Biochemist: The target is lectin BRA-3-like from Diadema antillarum, possibly a single domain of it: MSTTTWYEAFDFCDTLPPVQIGLEYRYPSLLVFESFVEFDFFVNEIASNNSSPSDSYWLNCNDLAVEGEWICLVDREGNTTQFRNWRTGEPNNWHNGVDGQDCGRSWYETFEYDDLFCDNNGKVKPACHVRVSP

The starting nanobody, numbered sequentially along its chain, is: EVQLVESGGGQVETGGSLRLSCQASGSLSSFIFMAWFRQRPGKEREFVATIKMGNGATTYGSSVKGRFTISRDNAKSTVYLQMNSLKPEDTAVYYCYAFKYGGKSWGQGTQVTVSS

Structure prediction before any mutation:
Amino acid sequence: MSTTTWYEAFDFCDTLPPVQIGLEYRYPSLLVFESFVEFDFFVNEIASNNSSPSDSYWLNCNDLAVEGEWICLVDREGNTTQFRNWRTGEPNNWHNGVDGQDCGRSWYETFEYDDLFCDNNGKVKPACHVRVSP
Amino acid sequence: EVQLVESGGGQVETGGSLRLSCQASGSLSSFIFMAWFRQRPGKEREFVATIKMGNGATTYGSSVKGRFTISRDNAKSTVYLQMNSLKPEDTAVYYCYAFKYGGKSWGQGTQVTVSS
């Protein structure tokens, strides 16, 4: 996948067809982690085998509604997680005068969380996930 | 249920201007942000512009920055896209989009055709 803005990554995942898991259909959404176990599994089993060290991925986390109040969505229905894995010193909300860095991404090499301008293009790739726990 | 209706599309010559409108059936303040996307023939839908409902901050796709302007009129529950210096590569169906946590609304799209 080539790099996108956060808006394009979110839309891409939100348009994917549902996946059947057991007797239920689960709808993909933008990458998010609900626990360190999920994060650690992604880093050590998925990303290390399928990504270059320079890869960075958009997360389903933003503070677009209220600056500094980060929300991470785990599905398309508005459910959230309180799990966070920010790099030291993040989010730092660097500004270009009008708007801040309102979207979360995985930082390359460690995949810890960093904030970035949501309209940034050329640095971050989309990644989608399907929630496996209710 | 909030509905979005786009208008203002049409055919225009290279270098021309158009203004798209997106009228919502309810208050814009219920959304986190509103946006315009477009889908060019044979391409994936792509980001064009956003406006945050809380503070009015705007962002733009790199191919339209400096030529397009997103704005809003809260009293009319309407978001606009002013498109200037149009190019043939701007030919697309333009979609209005509104986001809130746990929900989204799309318009049906309006065609913009830029002739050389």

Structural biologist: All structures and outcomes here are computed, not measured, with each effect judged by comparing predicted interfaces.

Biochemist: What happens when the nanobody's CDR3 takes phenylalanine 99 to valine and lysine 104 to asparagine?

Structural biologist: That mutant ranks far worse than the start, and the model cannot place it reliably. Originally, Phe99 rests against the target's helical Phe10, and Lys104 forms a salt bridge with its Asp14. Valine has less reach and asparagine has no charge, so either could be responsible.

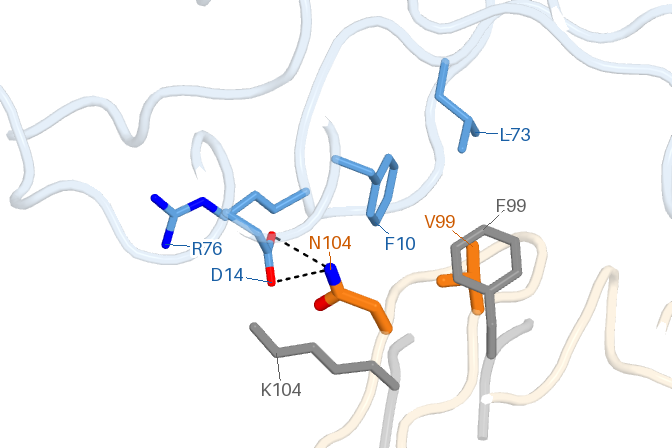
Binder phenylalanine 99 to valine and lysine 104 to asparagine near target Phe10 and Asp14, with old side chains gray, new ones orange and target residues blue. The close-ups each come from a single predicted structure, whose polar contacts are dashed; some don't hold up in repeat predictions, and the text doesn't count them.

Biochemist: How about tyrosine 101 to tryptophan, also in CDR3?

Structural biologist: By the model, it is much less likely to bind. The binder's Tyr101 hydrogen bonds to Asn62 and nestles against Ala65, Ile71 and Leu73, all in target loops. Tryptophan may be too bulky there, though its pose is too uncertain to show a clash.

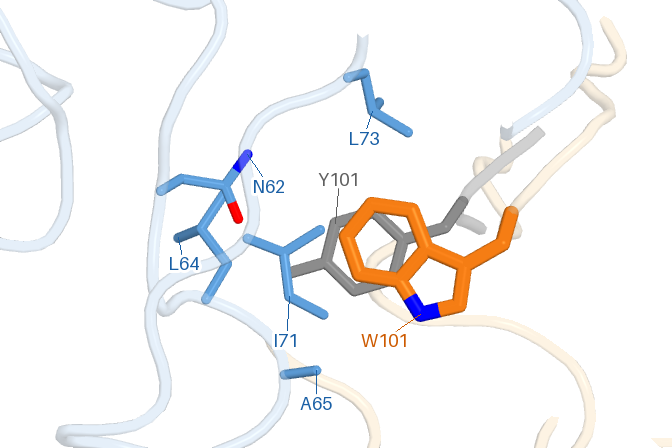
Binder tyrosine 101 to tryptophan, with target Asn62, Ala65, Ile71 and Leu73.

Biochemist: And lysine 52 to arginine, in CDR2?

Structural biologist: It ranks worse. Lys52 lies along the target's Leu64 and pairs with its Asp99 and Asp102. Arginine keeps the charge, but no dependable pose emerges, so I can only infer that its broader tip fits less well.

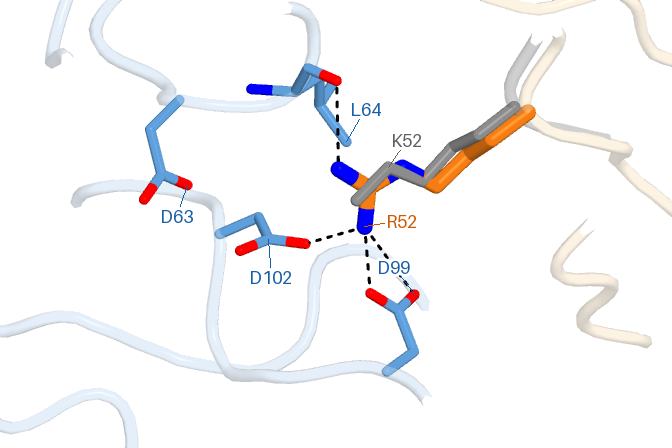
Binder lysine 52 to arginine, with target Leu64, Asp99 and Asp102.

Biochemist: Suppose we combine phenylalanine 99 to leucine with tyrosine 101 to glutamine?

Structural biologist: The pair is predicted to weaken binding greatly, and the docking becomes uncertain. It removes the ring against the target's Phe10 and the one against Ile71 and Leu73. Both losses plausibly cost nonpolar contact, but I cannot separate them.

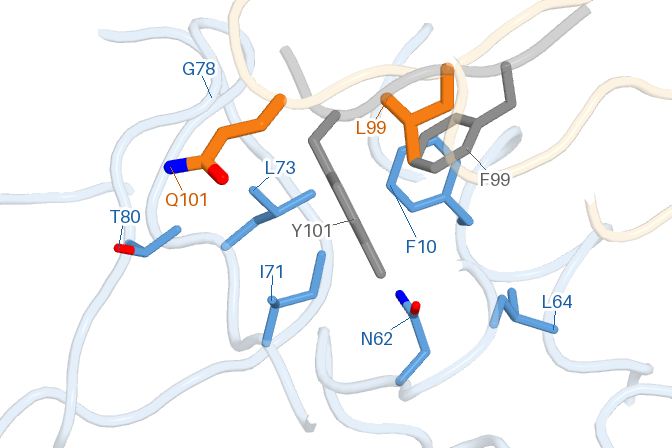
Binder phenylalanine 99 to leucine and tyrosine 101 to glutamine, with target Phe10, Asn62, Ile71 and Leu73.

Biochemist: What about threonine 59 to arginine in CDR2, with glycine 102 to serine in CDR3?

Structural biologist: This mutant ranks far better and becomes the best design so far, so both mutations carry forward. Thr59 simply touches the target's Asp119, whereas Arg59 forms a salt bridge with it and also reaches Phe117. Binder position 102 only grazes the target's Arg76, Glu77 and Gly78, before and after. The contacts point toward arginine, but the serine could contribute too.

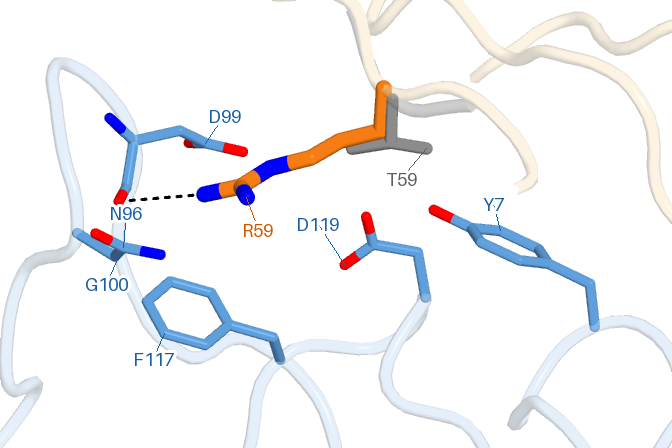
Binder threonine 59 to arginine, with target Phe117 and Asp119.

Biochemist: On that background, what does lysine 104 to phenylalanine do?

Structural biologist: Predicted binding weakens sharply. The ring still touches the target's Asp14 but cannot form the salt bridge, and the binder's framework Phe47 loses contact with target Asp119. I infer that this position needs its positive charge.

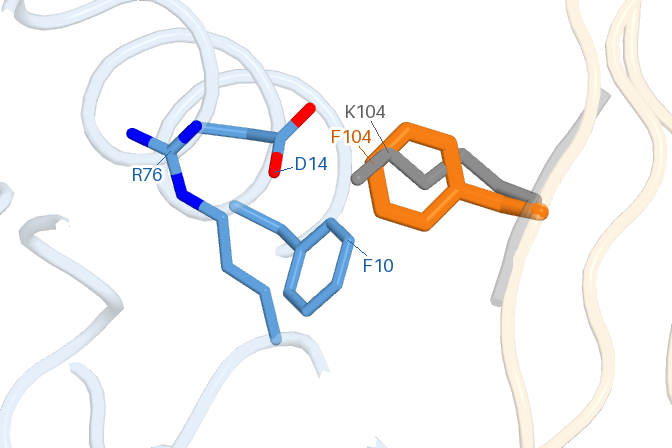
Binder lysine 104 to phenylalanine, with target Phe10, Asp14 and Arg76.

Biochemist: And phenylalanine 99 to glycine?

Structural biologist: It ranks far below the best design so far. Phe99 here touches the target's Trp6 as well as Phe10, while glycine holds no lasting contact. Elsewhere, binder Trp106 gains a hydrogen bond to target Asp11, and binder Ala57 leaves target Asp99. This single mutation suggests that the aromatic packing matters in its own right.

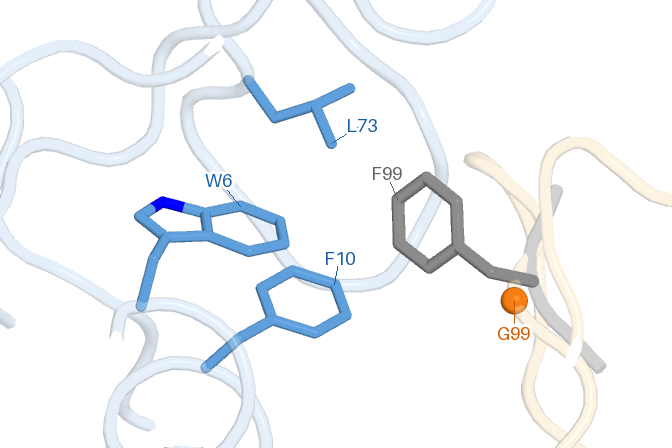
Binder phenylalanine 99 to glycine, with target Trp6, Phe10 and Leu73.

Biochemist: How does tyrosine 97 to phenylalanine, in CDR3, fare?

Structural biologist: The ranking is essentially unchanged, and Tyr97 stays. Tyrosine only brushes the target's Phe10, while phenylalanine settles against it. Apparently neither the hydroxyl nor that closer contact counts for much.

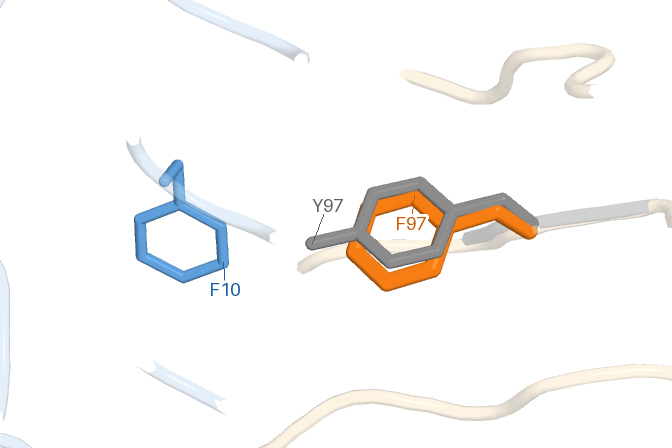
Binder tyrosine 97 to phenylalanine, with target Phe10.

Biochemist: What of isoleucine 32 to leucine in CDR1, together with tyrosine 101 to proline?

Structural biologist: The model finds that mutant far less likely to bind and gives no trustworthy arrangement. Ile32 normally sits against the target's Leu64 and Ala65. Proline removes Tyr101's ring and hydroxyl and constrains the backbone, making it the likelier cause, but the leucine's own effect is unknown.

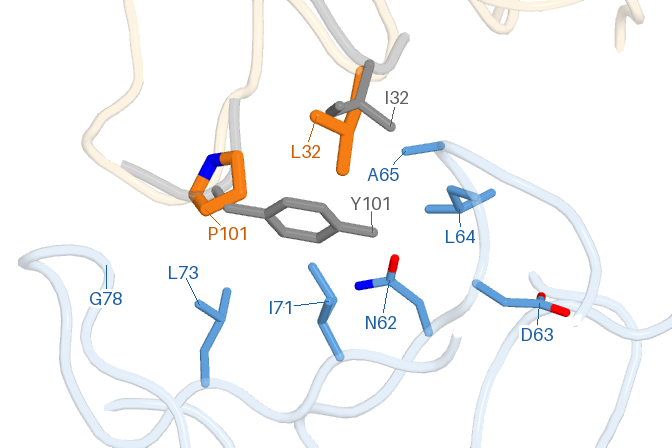
Binder isoleucine 32 to leucine and tyrosine 101 to proline, with target Asn62, Leu64, Ala65 and Ile71.

Biochemist: What if we take arginine 59 to glutamate?

Structural biologist: That ranks worse. Glutamate touches and hydrogen bonds to the target's Tyr7, but gives up Phe117 and puts a negative charge beside Asp119, where the salt bridge was. The binder's Lys52 and Ala57 also lose their salt bridge and packing, respectively, with target Asp99, and its Phe47 leaves Asp119. Repulsion probably unsettles this acidic patch.

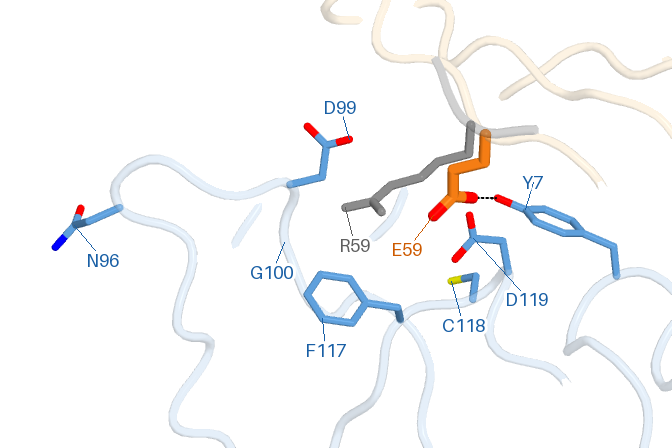
Binder arginine 59 to glutamate, with target Tyr7, Asp99, Phe117 and Asp119.

Biochemist: And tyrosine 101 to phenylalanine?

Structural biologist: Binding is predicted to weaken. The ring keeps its place against the target's Ala65, Ile71 and Leu73, but the hydrogen bond to Asn62 disappears. Since only the hydroxyl is removed, that bond appears to be worth keeping.

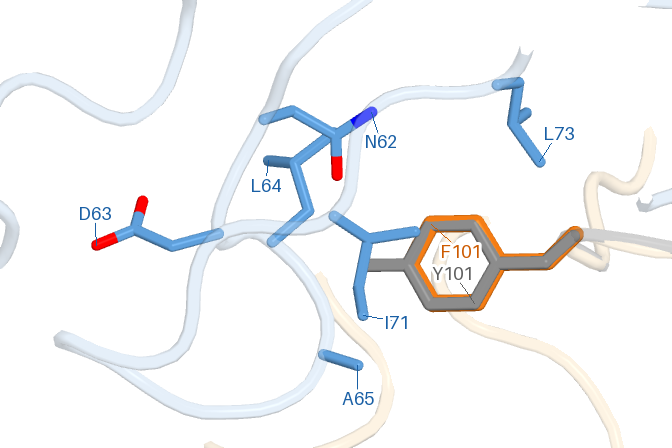
Binder tyrosine 101 to phenylalanine, with target Asn62, Ala65, Ile71 and Leu73.

Biochemist: How about threonine 50 to leucine in CDR2, plus tyrosine 101 to methionine?

Structural biologist: Together they rank far worse, leaving the binder's placement in doubt. Thr50 lies against the target's Tyr7, where leucine might crowd it. Methionine offers neither Tyr101's flat ring nor its hydroxyl for the target's Asn62. Either mutation could account for the drop.

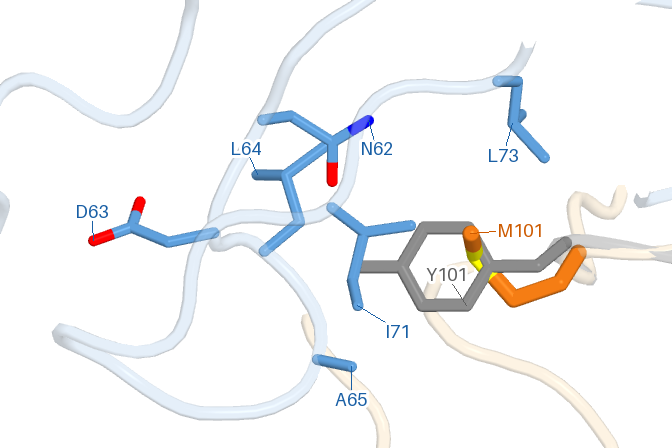
Binder tyrosine 101 to methionine, with target Asn62, Ala65, Ile71 and Leu73.

Biochemist: What comes of arginine 59 to threonine with serine 102 to tyrosine?

Structural biologist: This mutant is much less likely to bind, by the model. Threonine still touches the target's Asp119 but loses the salt bridge and the contact with Phe117. The binder's new Tyr102 leans on target Glu77, which serine only skimmed. The result fits a useful role for Arg59, although the tyrosine may carry its own cost.

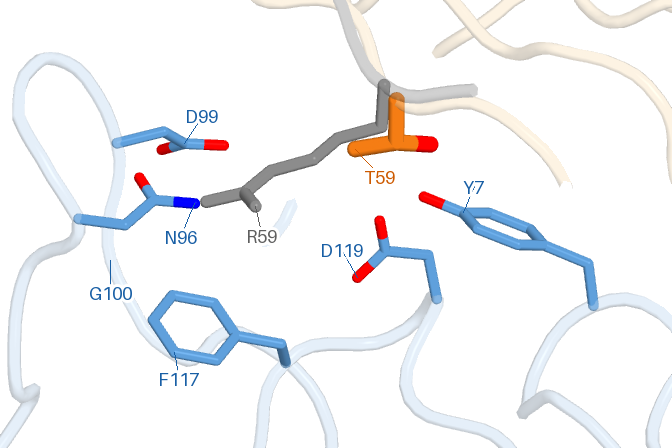
Binder arginine 59 to threonine, with target Phe117 and Asp119.

Biochemist: And lysine 104 to arginine?

Structural biologist: It is predicted to strengthen binding greatly, and this mutant is now the best design so far. Arginine keeps the salt bridge to the target's Asp14, lies against Phe10 and Arg76, and hydrogen bonds to the Arg76 backbone. The binder's Tyr101 also gains a backbone-to-backbone hydrogen bond with target Gly78. Arginine's longer reach and extra hydrogen bond donors seem to let it engage the helix and the loop together.

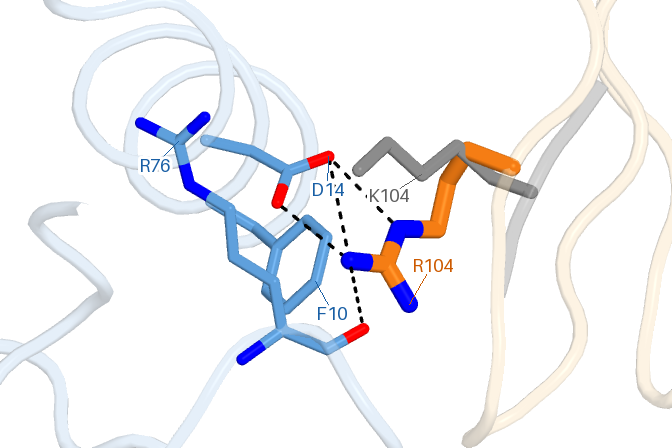
Binder lysine 104 to arginine, with target Phe10, Asp14 and Arg76.

Biochemist: With Arg104 in place, what about threonine 50 to leucine and tyrosine 101 to phenylalanine?

Structural biologist: They rank far worse, and the model settles on no clear pose. Phenylalanine cannot make the hydroxyl bond to the target's Asn62, and leucine adds bulk beside its Tyr7. Phe101 alone cost less and kept its packing, which casts suspicion on Leu50, though that comparison comes from the Lys104 background.

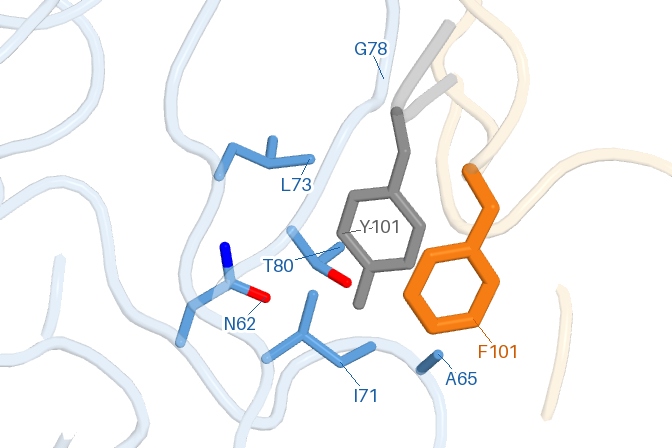
Binder tyrosine 101 to phenylalanine, with target Asn62, Ile71, Leu73 and Gly78.

Biochemist: What does glycine 103 to tyrosine do in CDR3?

Structural biologist: It makes no real difference to the ranking, so Gly103 stays. Both residues make only glancing contact with the target's Arg76. The position seems to have room for a ring but little to gain from one.

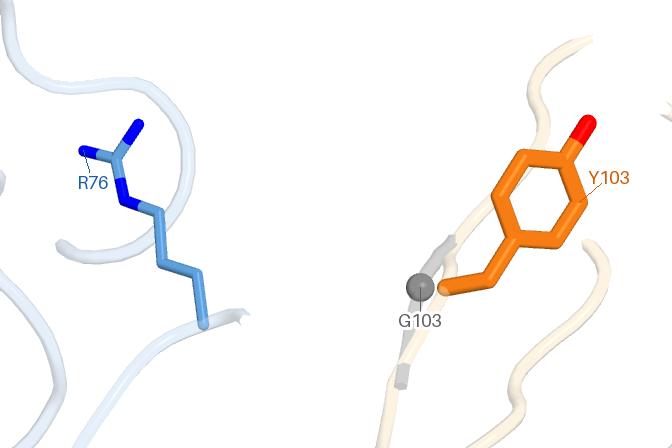
Binder glycine 103 to tyrosine, with target Arg76.

Biochemist: And phenylalanine 33 to arginine, in CDR1?

Structural biologist: Predicted binding falls steeply. Phe33 sits among the target's Trp6, Tyr7 and Leu64, a largely nonpolar patch where a charge is probably unwelcome. That remains an inference, because the mutant's pose is unreliable.

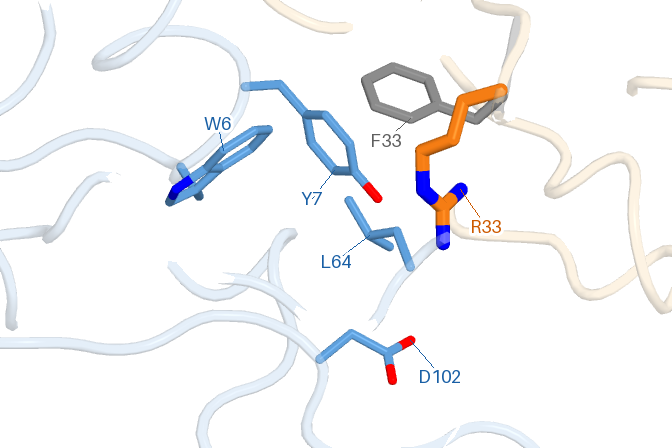
Binder phenylalanine 33 to arginine, laid onto the earlier design's pose, with target Trp6, Tyr7 and Leu64.

Biochemist: What about phenylalanine 33 to asparagine?

Structural biologist: That also ranks far worse. Asparagine touches and hydrogen bonds to the target's Tyr7 but loses Trp6 and Leu64. The interface shifts: binder Tyr97, Phe99 and Arg104 pick up target Tyr7, Leu64 and Asp11, respectively, and binder Glu46 moves away from the like charge of target Glu8. However, binder Phe47 loses its packing on Tyr7 and its backbone hydrogen bond to Glu8. Both replacements suggest that position 33 needs a large nonpolar side chain.

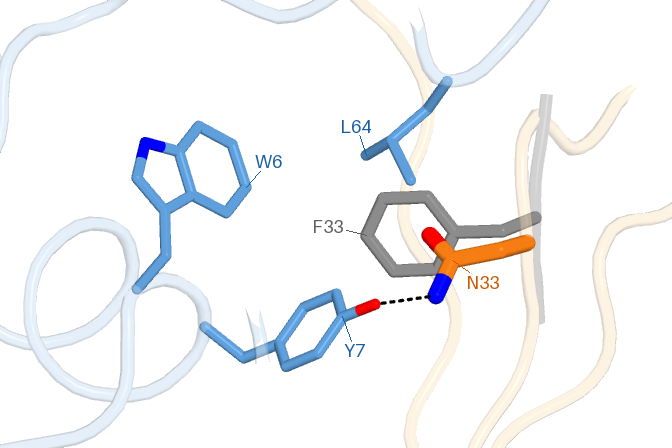
Binder phenylalanine 33 to asparagine, with target Trp6, Tyr7 and Leu64.

Biochemist: Which design comes out best overall?

Structural biologist: The one carrying threonine 59 to arginine, glycine 102 to serine and lysine 104 to arginine. It ranks far better than the start, and its interface is confidently predicted. Its sequence is: EVQLVESGGGQVETGGSLRLSCQASGSLSSFIFMAWFRQRPGKEREFVATIKMGNGATRYGSSVKGRFTISRDNAKSTVYLQMNSLKPEDTAVYYCYAFKYSGRSWGQGTQVTVSS

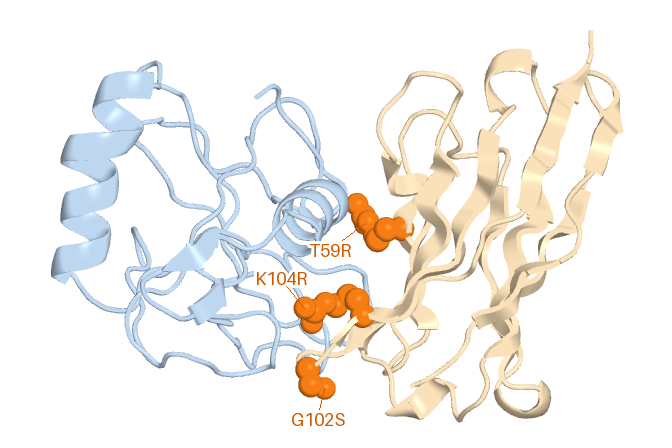
The whole final complex, with the target pale blue, the binder pale orange and side chains that differ from the start as orange spheres.

Biochemist: So what does this target want from a binder?

Structural biologist: The predictions favor aromatic rings on its nonpolar patches. The binder's Phe33 covers target Trp6, Tyr7 and Leu64, and its Phe99 meets Trp6 and Phe10. At binder position 101 they favor tyrosine, with its ring against target Ala65, Ile71 and Leu73 and its hydroxyl bonded to Asn62.

They also favor positive charges facing the target's aspartates: binder Arg104 for Asp14, Arg59 for Asp119, and lysine rather than arginine at 52 for Asp102. The binder's framework residues Phe37, Arg45, Phe47 and Trp106 meet the target helix around Tyr7, Glu8 and Asp11, though their importance is untested.

In the binder, the predictions argue against polar or charged residues at 33, removing the ring at 99, replacing Tyr101, a negative charge at 59, an uncharged residue at 104 and, less certainly, leucine at 50. Positions 97 and 103 tolerate phenylalanine and tyrosine, respectively, without predicted benefit.